Researcher: A lone tyrosine sits in the binding site of our target, a bacterial DUF5678 domain-containing protein, on a surface built from helix, strand and loop. The binder is a nanobody, numbered sequentially along its chain.

The target sequence is: MRDSRWDPADTVKCEQIWKEYQQQHDLSARYGQTAGIDPKTGRIWFGESIRDVVNQREAEGLKSPLFFERVGHETYYLKGGRR

The starting nanobody is: QLQLQESGPGLVKPSETLSLTCTVSGGSVSTAGYFWGWIRQPPGKGLEWIGHILSDGDTFYNPSLENRVTISVDTSKNQFSLKLSSVTAADTAVYYCARSPMTNPEYDHRGQGTLVTVSS

Predicted complex (target, then binder):
């Protein structure tokens, strides 16, 4: 059954949690891993894949939806770059 | 060495606000990547998570308590606090403050606990 309790504000909250976490921690050893973030608790899981994170959550008895990102996956263009 | 110590009144009247402070020594509440939290254990029952706060002020509460609970941090005093409003006898418990990493459900430091009794 689909969890209908995901609010747009949950996405914004998880984006902020993830941004701050990356600023404060060296994640180079985790590049390519999946991060799952729970907006209700602020907890973060790391795994090899979305499935791996979900399996860890199920082993803890948790079912609520997560925000997912890949560690080191996003590459930004340099901003303001003109010649 | 990081240590946490609860302080506050041990007796609170029904309908009033329970107020506790956790004083942190040997470390800083401003350290990133940690939850600073409150748990409680009612007599004869298991531990119940109340909520926790990040150093930037972001809070997360147990849904069963969220409309009665406020957790705050005071970085200048190296403290964080709990207010639980409109208490009843069901709120009688040993209250602990604790720290946990954002990536680990287990507390890595916990206070000794303080009994709060709600009684007329």
């Amino acid at each position: 059954m689909r969890d209908s309790r995901w609010d747009p504000a949950d996405t914004v909250k998880c984006e902020q949690i993830w941004k701050e976490y990356q600023q404060q921690h060296d994640l180079s050893a985790r590049y390519g891993q999946t991060a799952g973030i729970d907006p209700k608790t602020g907890r973060i899981w790391f795994g090899e894949s979305i499935r791996d994170v979900v399996n860890q959550r199920e082993a803890e008895g948790l079912k609520s939806p997560l925000f997912f990102e890949r560690v080191g996956h996003e590459t930004y263009y340099l901003k303001g770059g003109r010649r | 060495q990081l240590q946490l110590q609860e302080s506050g009144p041990g007796l609170v009247k029904p309908s009033e606000t329970l107020s506790l402070t956790c004083t942190v020594s040997g470390g800083s509440v401003s350290t990133a990547g940690y939850f600073w939290g409150w748990i409680r254990q009612p007599p004869g029952k298991g531990l119940e998570w109340i909520g926790h706060i990040l150093s930037d002020g972001d809070t997360f509460y147990n849904p069963s308590l969220e409309n009665r609970v406020t957790i705050s941090v005071d970085t200048s005093k190296n403290q964080f606090s709990l207010k639980l409003s409109s208490v009843t006898a069901a709120d009688t418990a040993v209250y602990y403050c604790a720290r946990s990493p954002m990536t680990n459900p287990e507390y890595d430091h916990r206070g000794q606990g303080t009994l709060v009794t709600v009684s007329s």

How should I read the comparisons?

Modeller: The structures and binding effects may be plausible, but all are computed and none is measured. Each variant makes one change to the running best and is compared with it.

Researcher: In the nanobody's CDR2, Asp56 lies close to the target's Glu20. What does Asp56→Ser do?

Modeller: It is predicted to improve binding, so Ser56 joins the running best. The serine hydrogen-bonds to Glu20, and the gain probably comes from replacing repulsion between two negative charges with a compatible polar contact.

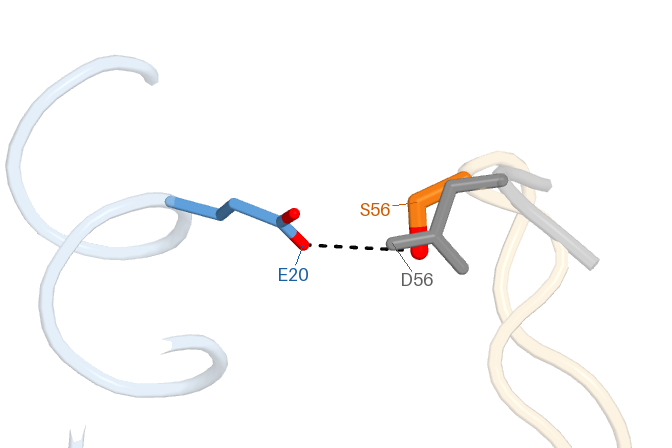
Asp56→Ser beside target Glu20, with the old side chain gray, the new one orange and the target's residues blue. Here and below, any dashes link polar atoms that lie close in one sampled model; some don't hold up in repeat predictions, and the text doesn't count them.

Researcher: The binder's Phe60, also in CDR2, rests against target Lys13, Ile17, Pro39, Lys40, Thr41 and Gly42. What about Phe60→Thr?

Modeller: That is predicted to be severely damaging, and no reliable binding arrangement emerges. Threonine is presumably too small to span a patch that runs from the helix to the loop and strand.

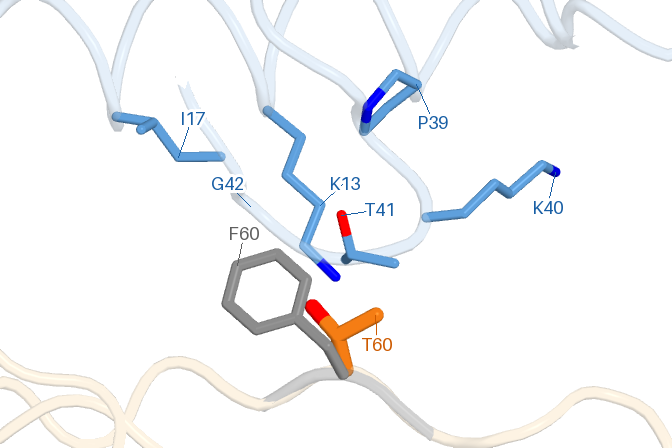
Phe60→Thr laid onto the earlier design's pose, with target Lys13, Ile17 and Pro39 through Gly42.

Researcher: And Phe60→Tyr, against the same patch?

Modeller: Binding is predicted to diminish sharply. Tyrosine keeps target Ile17, Thr41 and Gly42 but loses the rest. Elsewhere, binder Phe35 leaves target Thr41, and binder Thr59 loses its backbone hydrogen bond to target Lys13. New hydrogen bonds to target Arg43, from binder Ser100 and the Pro105 backbone, do not compensate. The added hydroxyl seems to shift how the nanobody sits.

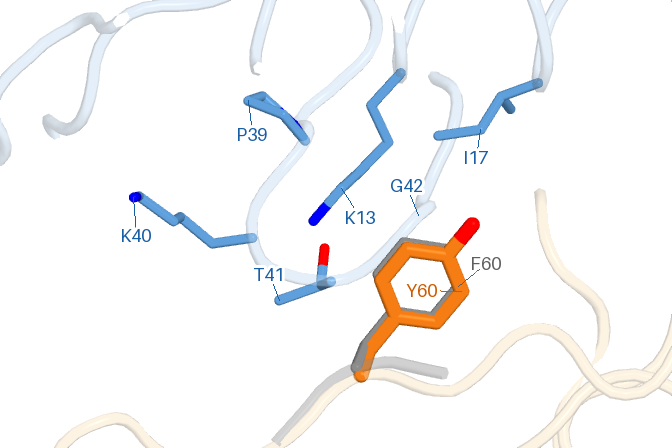
Phe60→Tyr with target Lys13, Ile17 and Pro39 through Gly42.

Researcher: In CDR1, Ala32 lies against the target's Gln24. How does Ala32→Gly fare?

Modeller: It is predicted to be tolerated, with no clear gain, so alanine stays. Glycine only grazes target Gln24 and His25, which suggests that the alanine's methyl group contributes little.

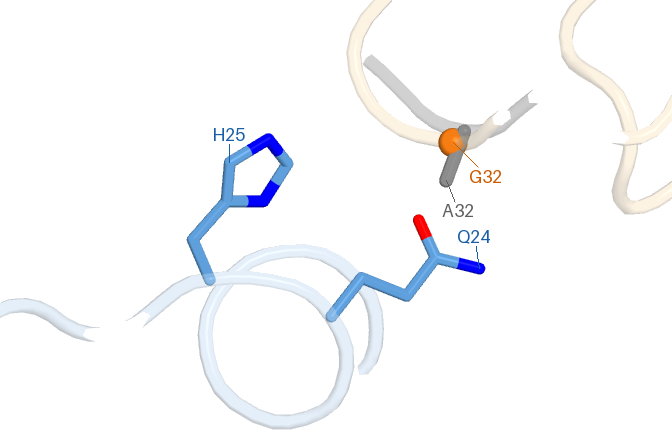
Ala32→Gly near target Gln24 and His25.

Researcher: Pro105 in CDR3 contacts the target's Arg43. What happens with Pro105→Trp?

Modeller: The change is predicted to impair binding. Tryptophan touches target Thr41 as well as Arg43, but the backbone hydrogen bond from binder Thr59 to target Lys13 disappears. Proline restricts the backbone, and the loop shape it supports may matter more than extra contact.

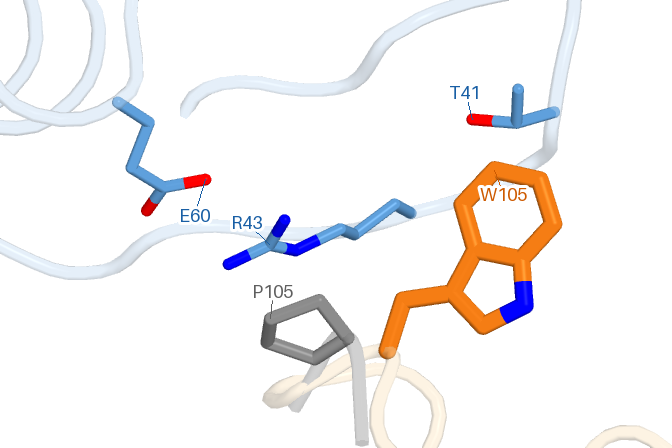
Pro105→Trp with target Thr41, Arg43 and Glu60.

Researcher: Back at the binder alanine that meets target Gln24, what does Ala32→Ile do?

Modeller: It is predicted to destabilize the complex greatly. Isoleucine still meets Gln24, while binder Thr103 loses contact with target Phe46. A bulky, branched side chain here may push the nanobody enough to disturb CDR3.

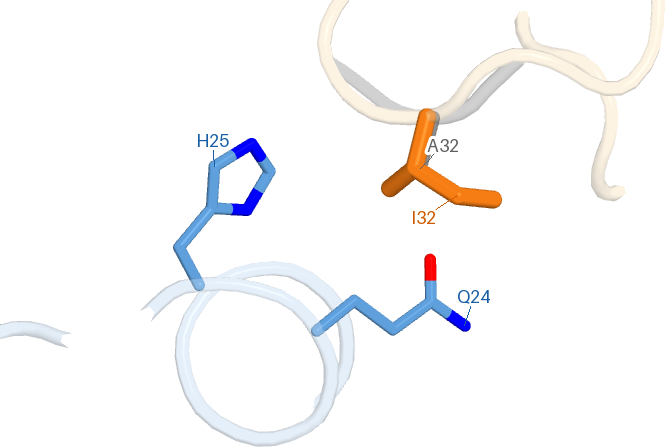
Ala32→Ile near target Gln24 and His25.

Researcher: Its CDR1 neighbor Gly33 only brushes the target's His25. What about Gly33→Ser?

Modeller: Predicted binding is essentially unchanged, and the running best keeps glycine. Serine lies against target Tyr21 and His25 and hydrogen-bonds to the histidine. Those contacts may simply offset the cost of taking a hydroxyl out of water or giving up glycine's backbone freedom.

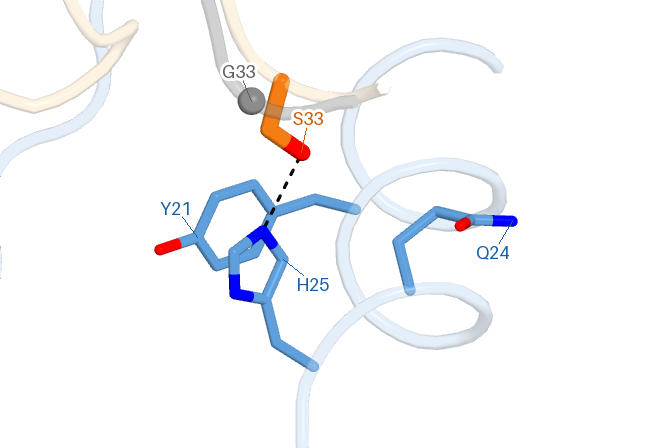
Gly33→Ser with target Tyr21, Gln24 and His25.

Researcher: Met102 in CDR3 nestles against target Tyr21 and Ile44, and its backbone hydrogen-bonds to that of Ile44. How does Met102→Ile compare?

Modeller: It is predicted to impair binding severely, leaving no dependable model of the complex. Both residues are hydrophobic, but methionine is long and flexible, whereas isoleucine branches next to the backbone. That shape may spoil both the packing and the pairing with the target's strand.

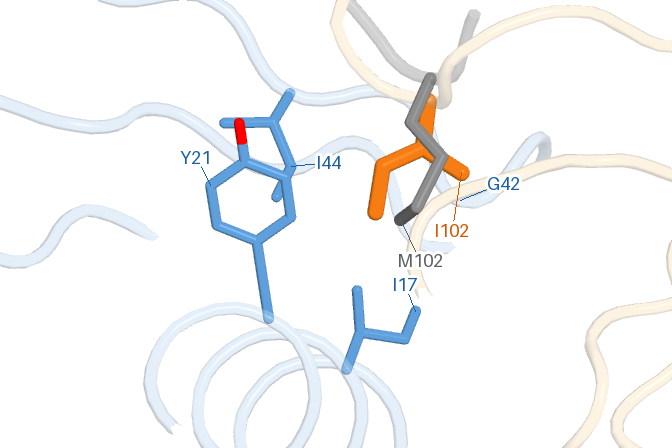
Met102→Ile with target Ile17, Tyr21, Gly42 and Ile44.

Researcher: Thr59 in CDR2 makes that backbone hydrogen bond to target Lys13. What follows from Thr59→Trp?

Modeller: Tryptophan is predicted to be tolerated but brings no advantage, so it is not carried forward. The hydrogen bond persists. Because it uses the binder's backbone, the identity of the side chain probably matters little.

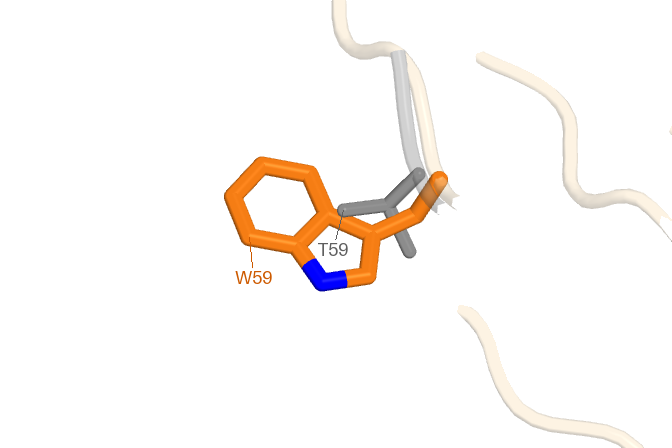
Thr59→Trp, with no target residue close enough to be drawn.

Researcher: What does Phe60→Asp do where the binder's ring covers target Lys13, Ile17 and Pro39 through Gly42?

Modeller: It is predicted to be highly damaging, and the nanobody cannot be placed with confidence. Despite the nearby lysines, this patch appears to need a broad nonpolar surface. Aspartate removes that and brings a charge that is costly to bury.

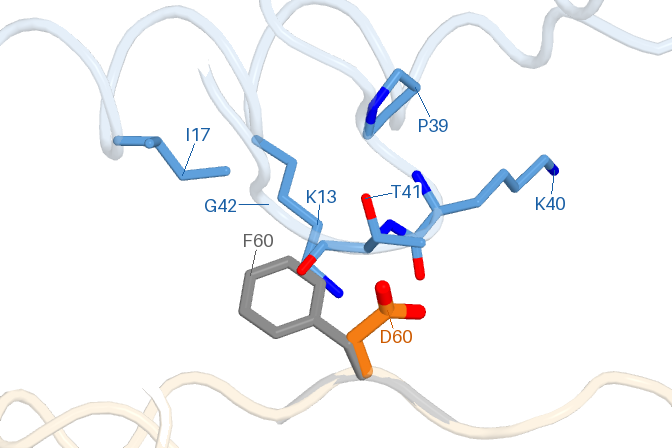
Phe60→Asp laid onto the earlier design's pose, with target Lys13, Ile17 and Pro39 through Gly42.

Researcher: His52 in CDR2 hydrogen-bonds to the backbone of target Thr41. What about His52→Tyr?

Modeller: This is predicted to destabilize the complex severely, with no trustworthy bound structure. Tyrosine can form hydrogen bonds too, but its hydroxyl lies farther out than histidine's nitrogens, so it probably cannot make this one without crowding the target.

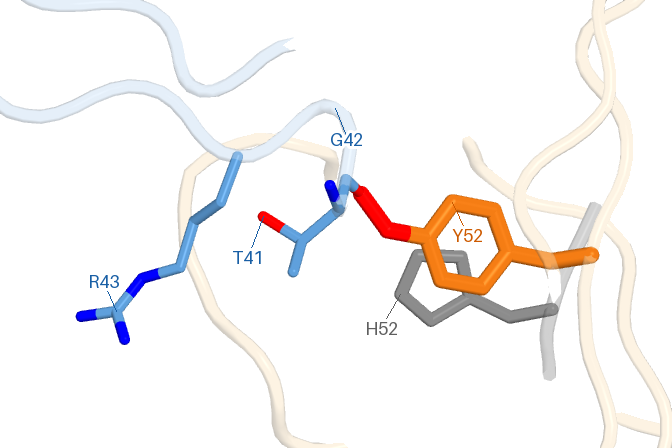
His52→Tyr with target Thr41, Gly42 and Arg43.

Researcher: Returning to binder Gly33 and its faint contact with target His25, how does Gly33→Lys do?

Modeller: Lysine is predicted to diminish binding greatly. There is no reliable arrangement from which to read contacts, but a long, charged chain may not fit where glycine sits.

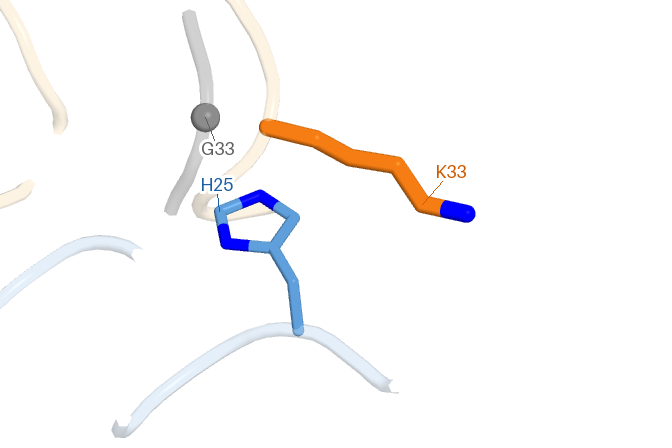
Gly33→Lys beside target His25.

Researcher: And Gly33→Arg, next to the same histidine?

Modeller: Arginine is also predicted to be very damaging, and the binding geometry is again uncertain. Since serine is tolerated, the likely trouble is size, perhaps together with positive charge.

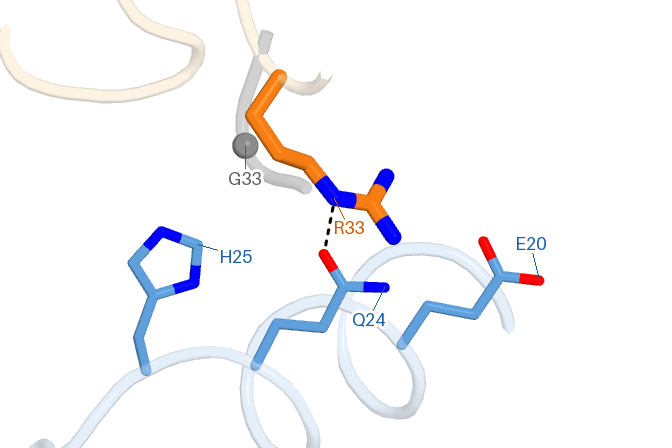
Gly33→Arg with target Glu20, Gln24 and His25.

Researcher: Binder Phe60 bridges the target's helix and its Pro39 to Gly42 stretch. What is the effect of Phe60→Ile?

Modeller: It is predicted to impair binding heavily, and no convincing complex results. Hydrophobicity alone seems insufficient. Taken with threonine, tyrosine and aspartate, this points to a need for a flat ring without a polar tip.

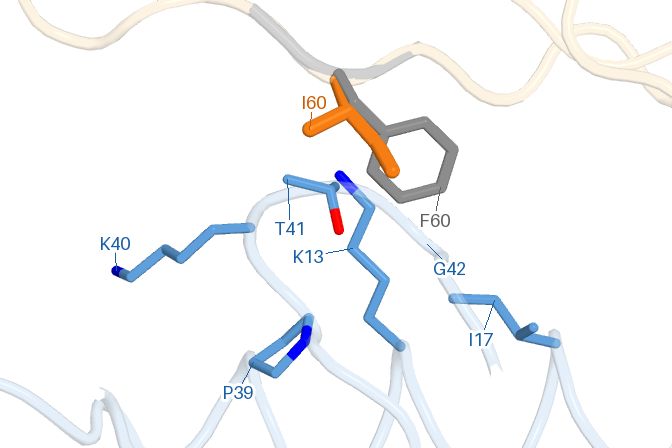
Phe60→Ile laid onto the earlier design's pose, with target Lys13, Ile17 and Pro39 through Gly42.

Researcher: What about Gly33→Val, where the binder hardly reaches target His25?

Modeller: Valine is predicted to diminish binding, though less than lysine or arginine. It contacts target Tyr21, Gln24 and His25, so lost contact does not explain the result. Its branched side chain may strain the loop in a tight space.

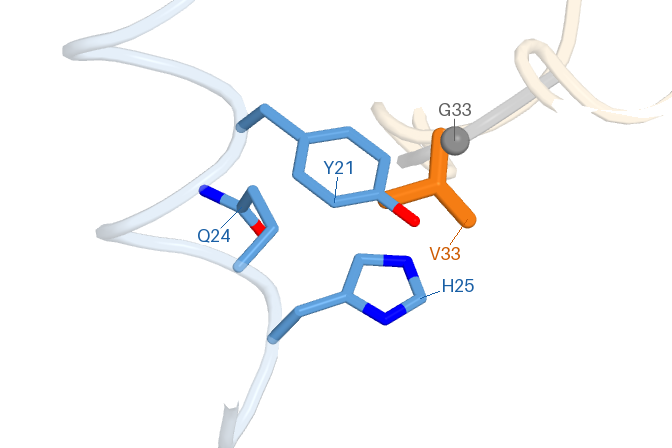
Gly33→Val with target Tyr21, Gln24 and His25.

Researcher: Binder Pro105 leans on target Arg43. How does Pro105→Asp turn out?

Modeller: It is predicted to destabilize the complex. Aspartate still touches Arg43, but it also lies near the target's negatively charged Glu60. That repulsion may add to the loss of proline's rigidity, a cost the tryptophan variant would share.

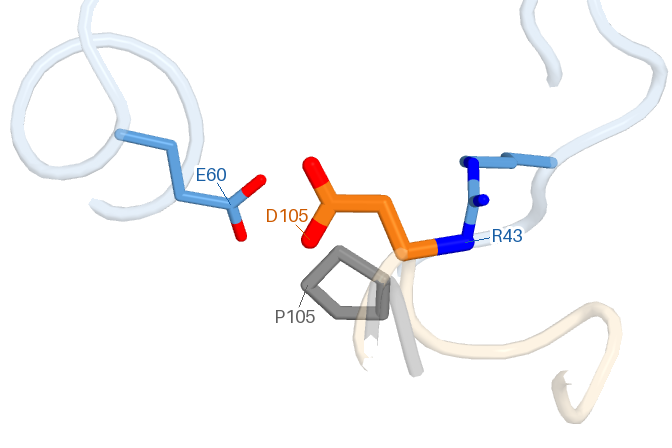
Pro105→Asp with target Arg43 and Glu60.

Researcher: Thr103 in CDR3 sits against the target's Phe46. What does Thr103→Leu do?

Modeller: Leucine is predicted to be strongly damaging, with no well-defined placement on the target. It may be too large for the space beside Phe46, though a single substitution cannot separate that from the loss of threonine's hydroxyl or its preference for an extended backbone.

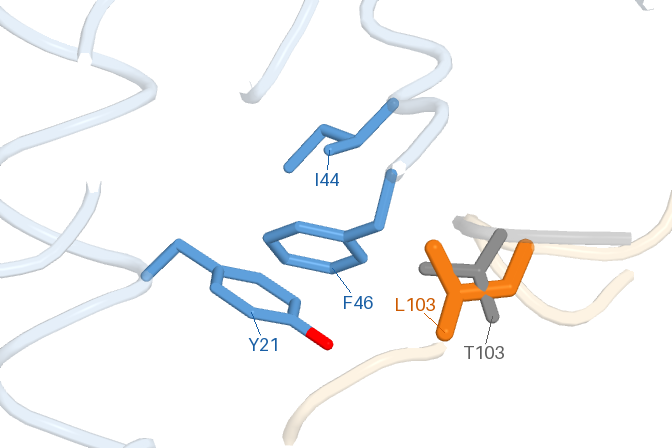
Thr103→Leu with target Tyr21, Ile44 and Phe46.

Researcher: Next along CDR3, Asn104 makes only glancing contact with target Arg43. What about Asn104→Ser?

Modeller: That is predicted to be advantageous, and Ser104 enters the running best alongside Ser56. Serine's contact with Arg43 is just as faint, so the contacts do not explain the gain. The smaller residue might suit the loop's bound shape.

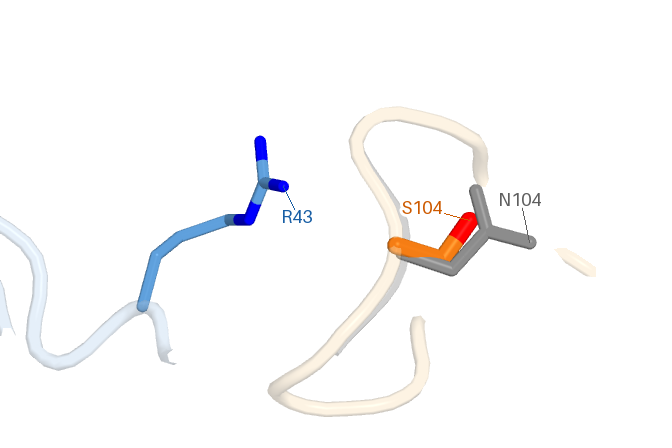
Asn104→Ser beside target Arg43.

Researcher: Asp58 in CDR2 has its negative charge near the target's Glu20. What happens with Asp58→His?

Modeller: Histidine is predicted to boost binding and is kept. It lies against target Gln16 and hydrogen-bonds to Glu20. As at binder position 56, the likely benefit is exchanging a repelling charge for a hydrogen-bond donor, here with some added packing.

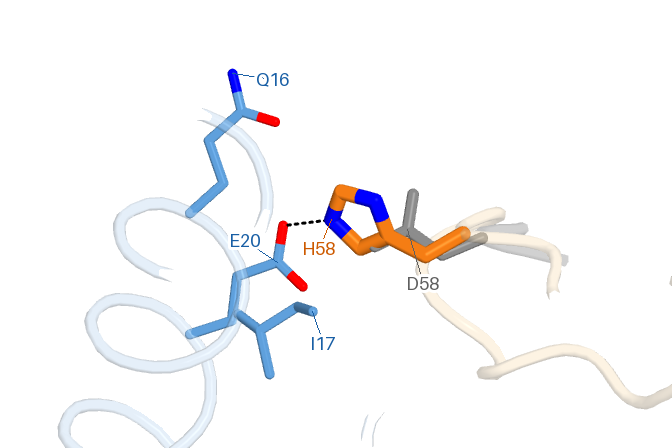
Asp58→His with target Gln16, Ile17 and Glu20.

Researcher: Which design is best overall?

Modeller: The one combining Asp56→Ser, Asn104→Ser and Asp58→His. Together they are predicted to improve binding greatly over the start, and the interface is modelled with confidence.

Its sequence is: QLQLQESGPGLVKPSETLSLTCTVSGGSVSTAGYFWGWIRQPPGKGLEWIGHILSSGHTFYNPSLENRVTISVDTSKNQFSLKLSSVTAADTAVYYCARSPMTSPEYDHRGQGTLVTVSS

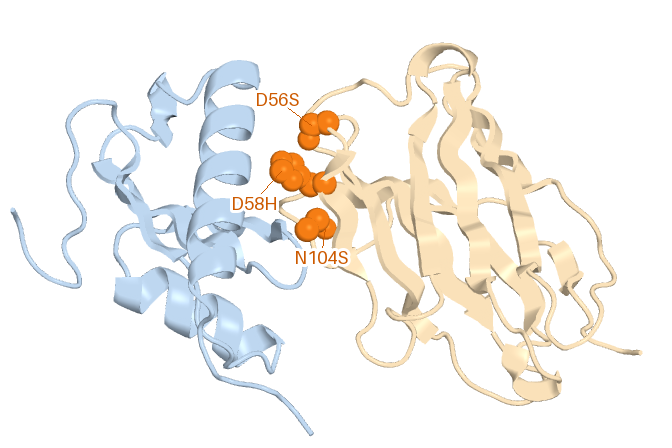
The whole final complex, with the target pale blue, the binder pale orange and the side chains that differ from the start as orange spheres.

Researcher: So what does this target want from a binder?

Modeller: The predictions favor a closely fitted core. Binder Phe60 lays a plain aromatic ring across target Lys13, Ile17 and Pro39 through Gly42, while binder His52 hydrogen-bonds to the target's Thr41 backbone. In CDR3, flexible Met102 meets target Tyr21 and Ile44, compact Thr103 meets target Phe46, and Pro105 rests on target Arg43 and Glu60. Binder Phe35 also covers target Thr41 through Arg43, though no variant tests it.

Around that core, they favor hydrogen-bond donors at binder positions 56 and 58, facing target Glu20, as well as serine at 104 and small residues at 32 and 33. Position 59 appears permissive. They disfavor acidic side chains near the target's Glu20 or Glu60, bulk at binder positions 32, 33, 103 and 105, and even seemingly conservative replacements for His52, Phe60 and Met102.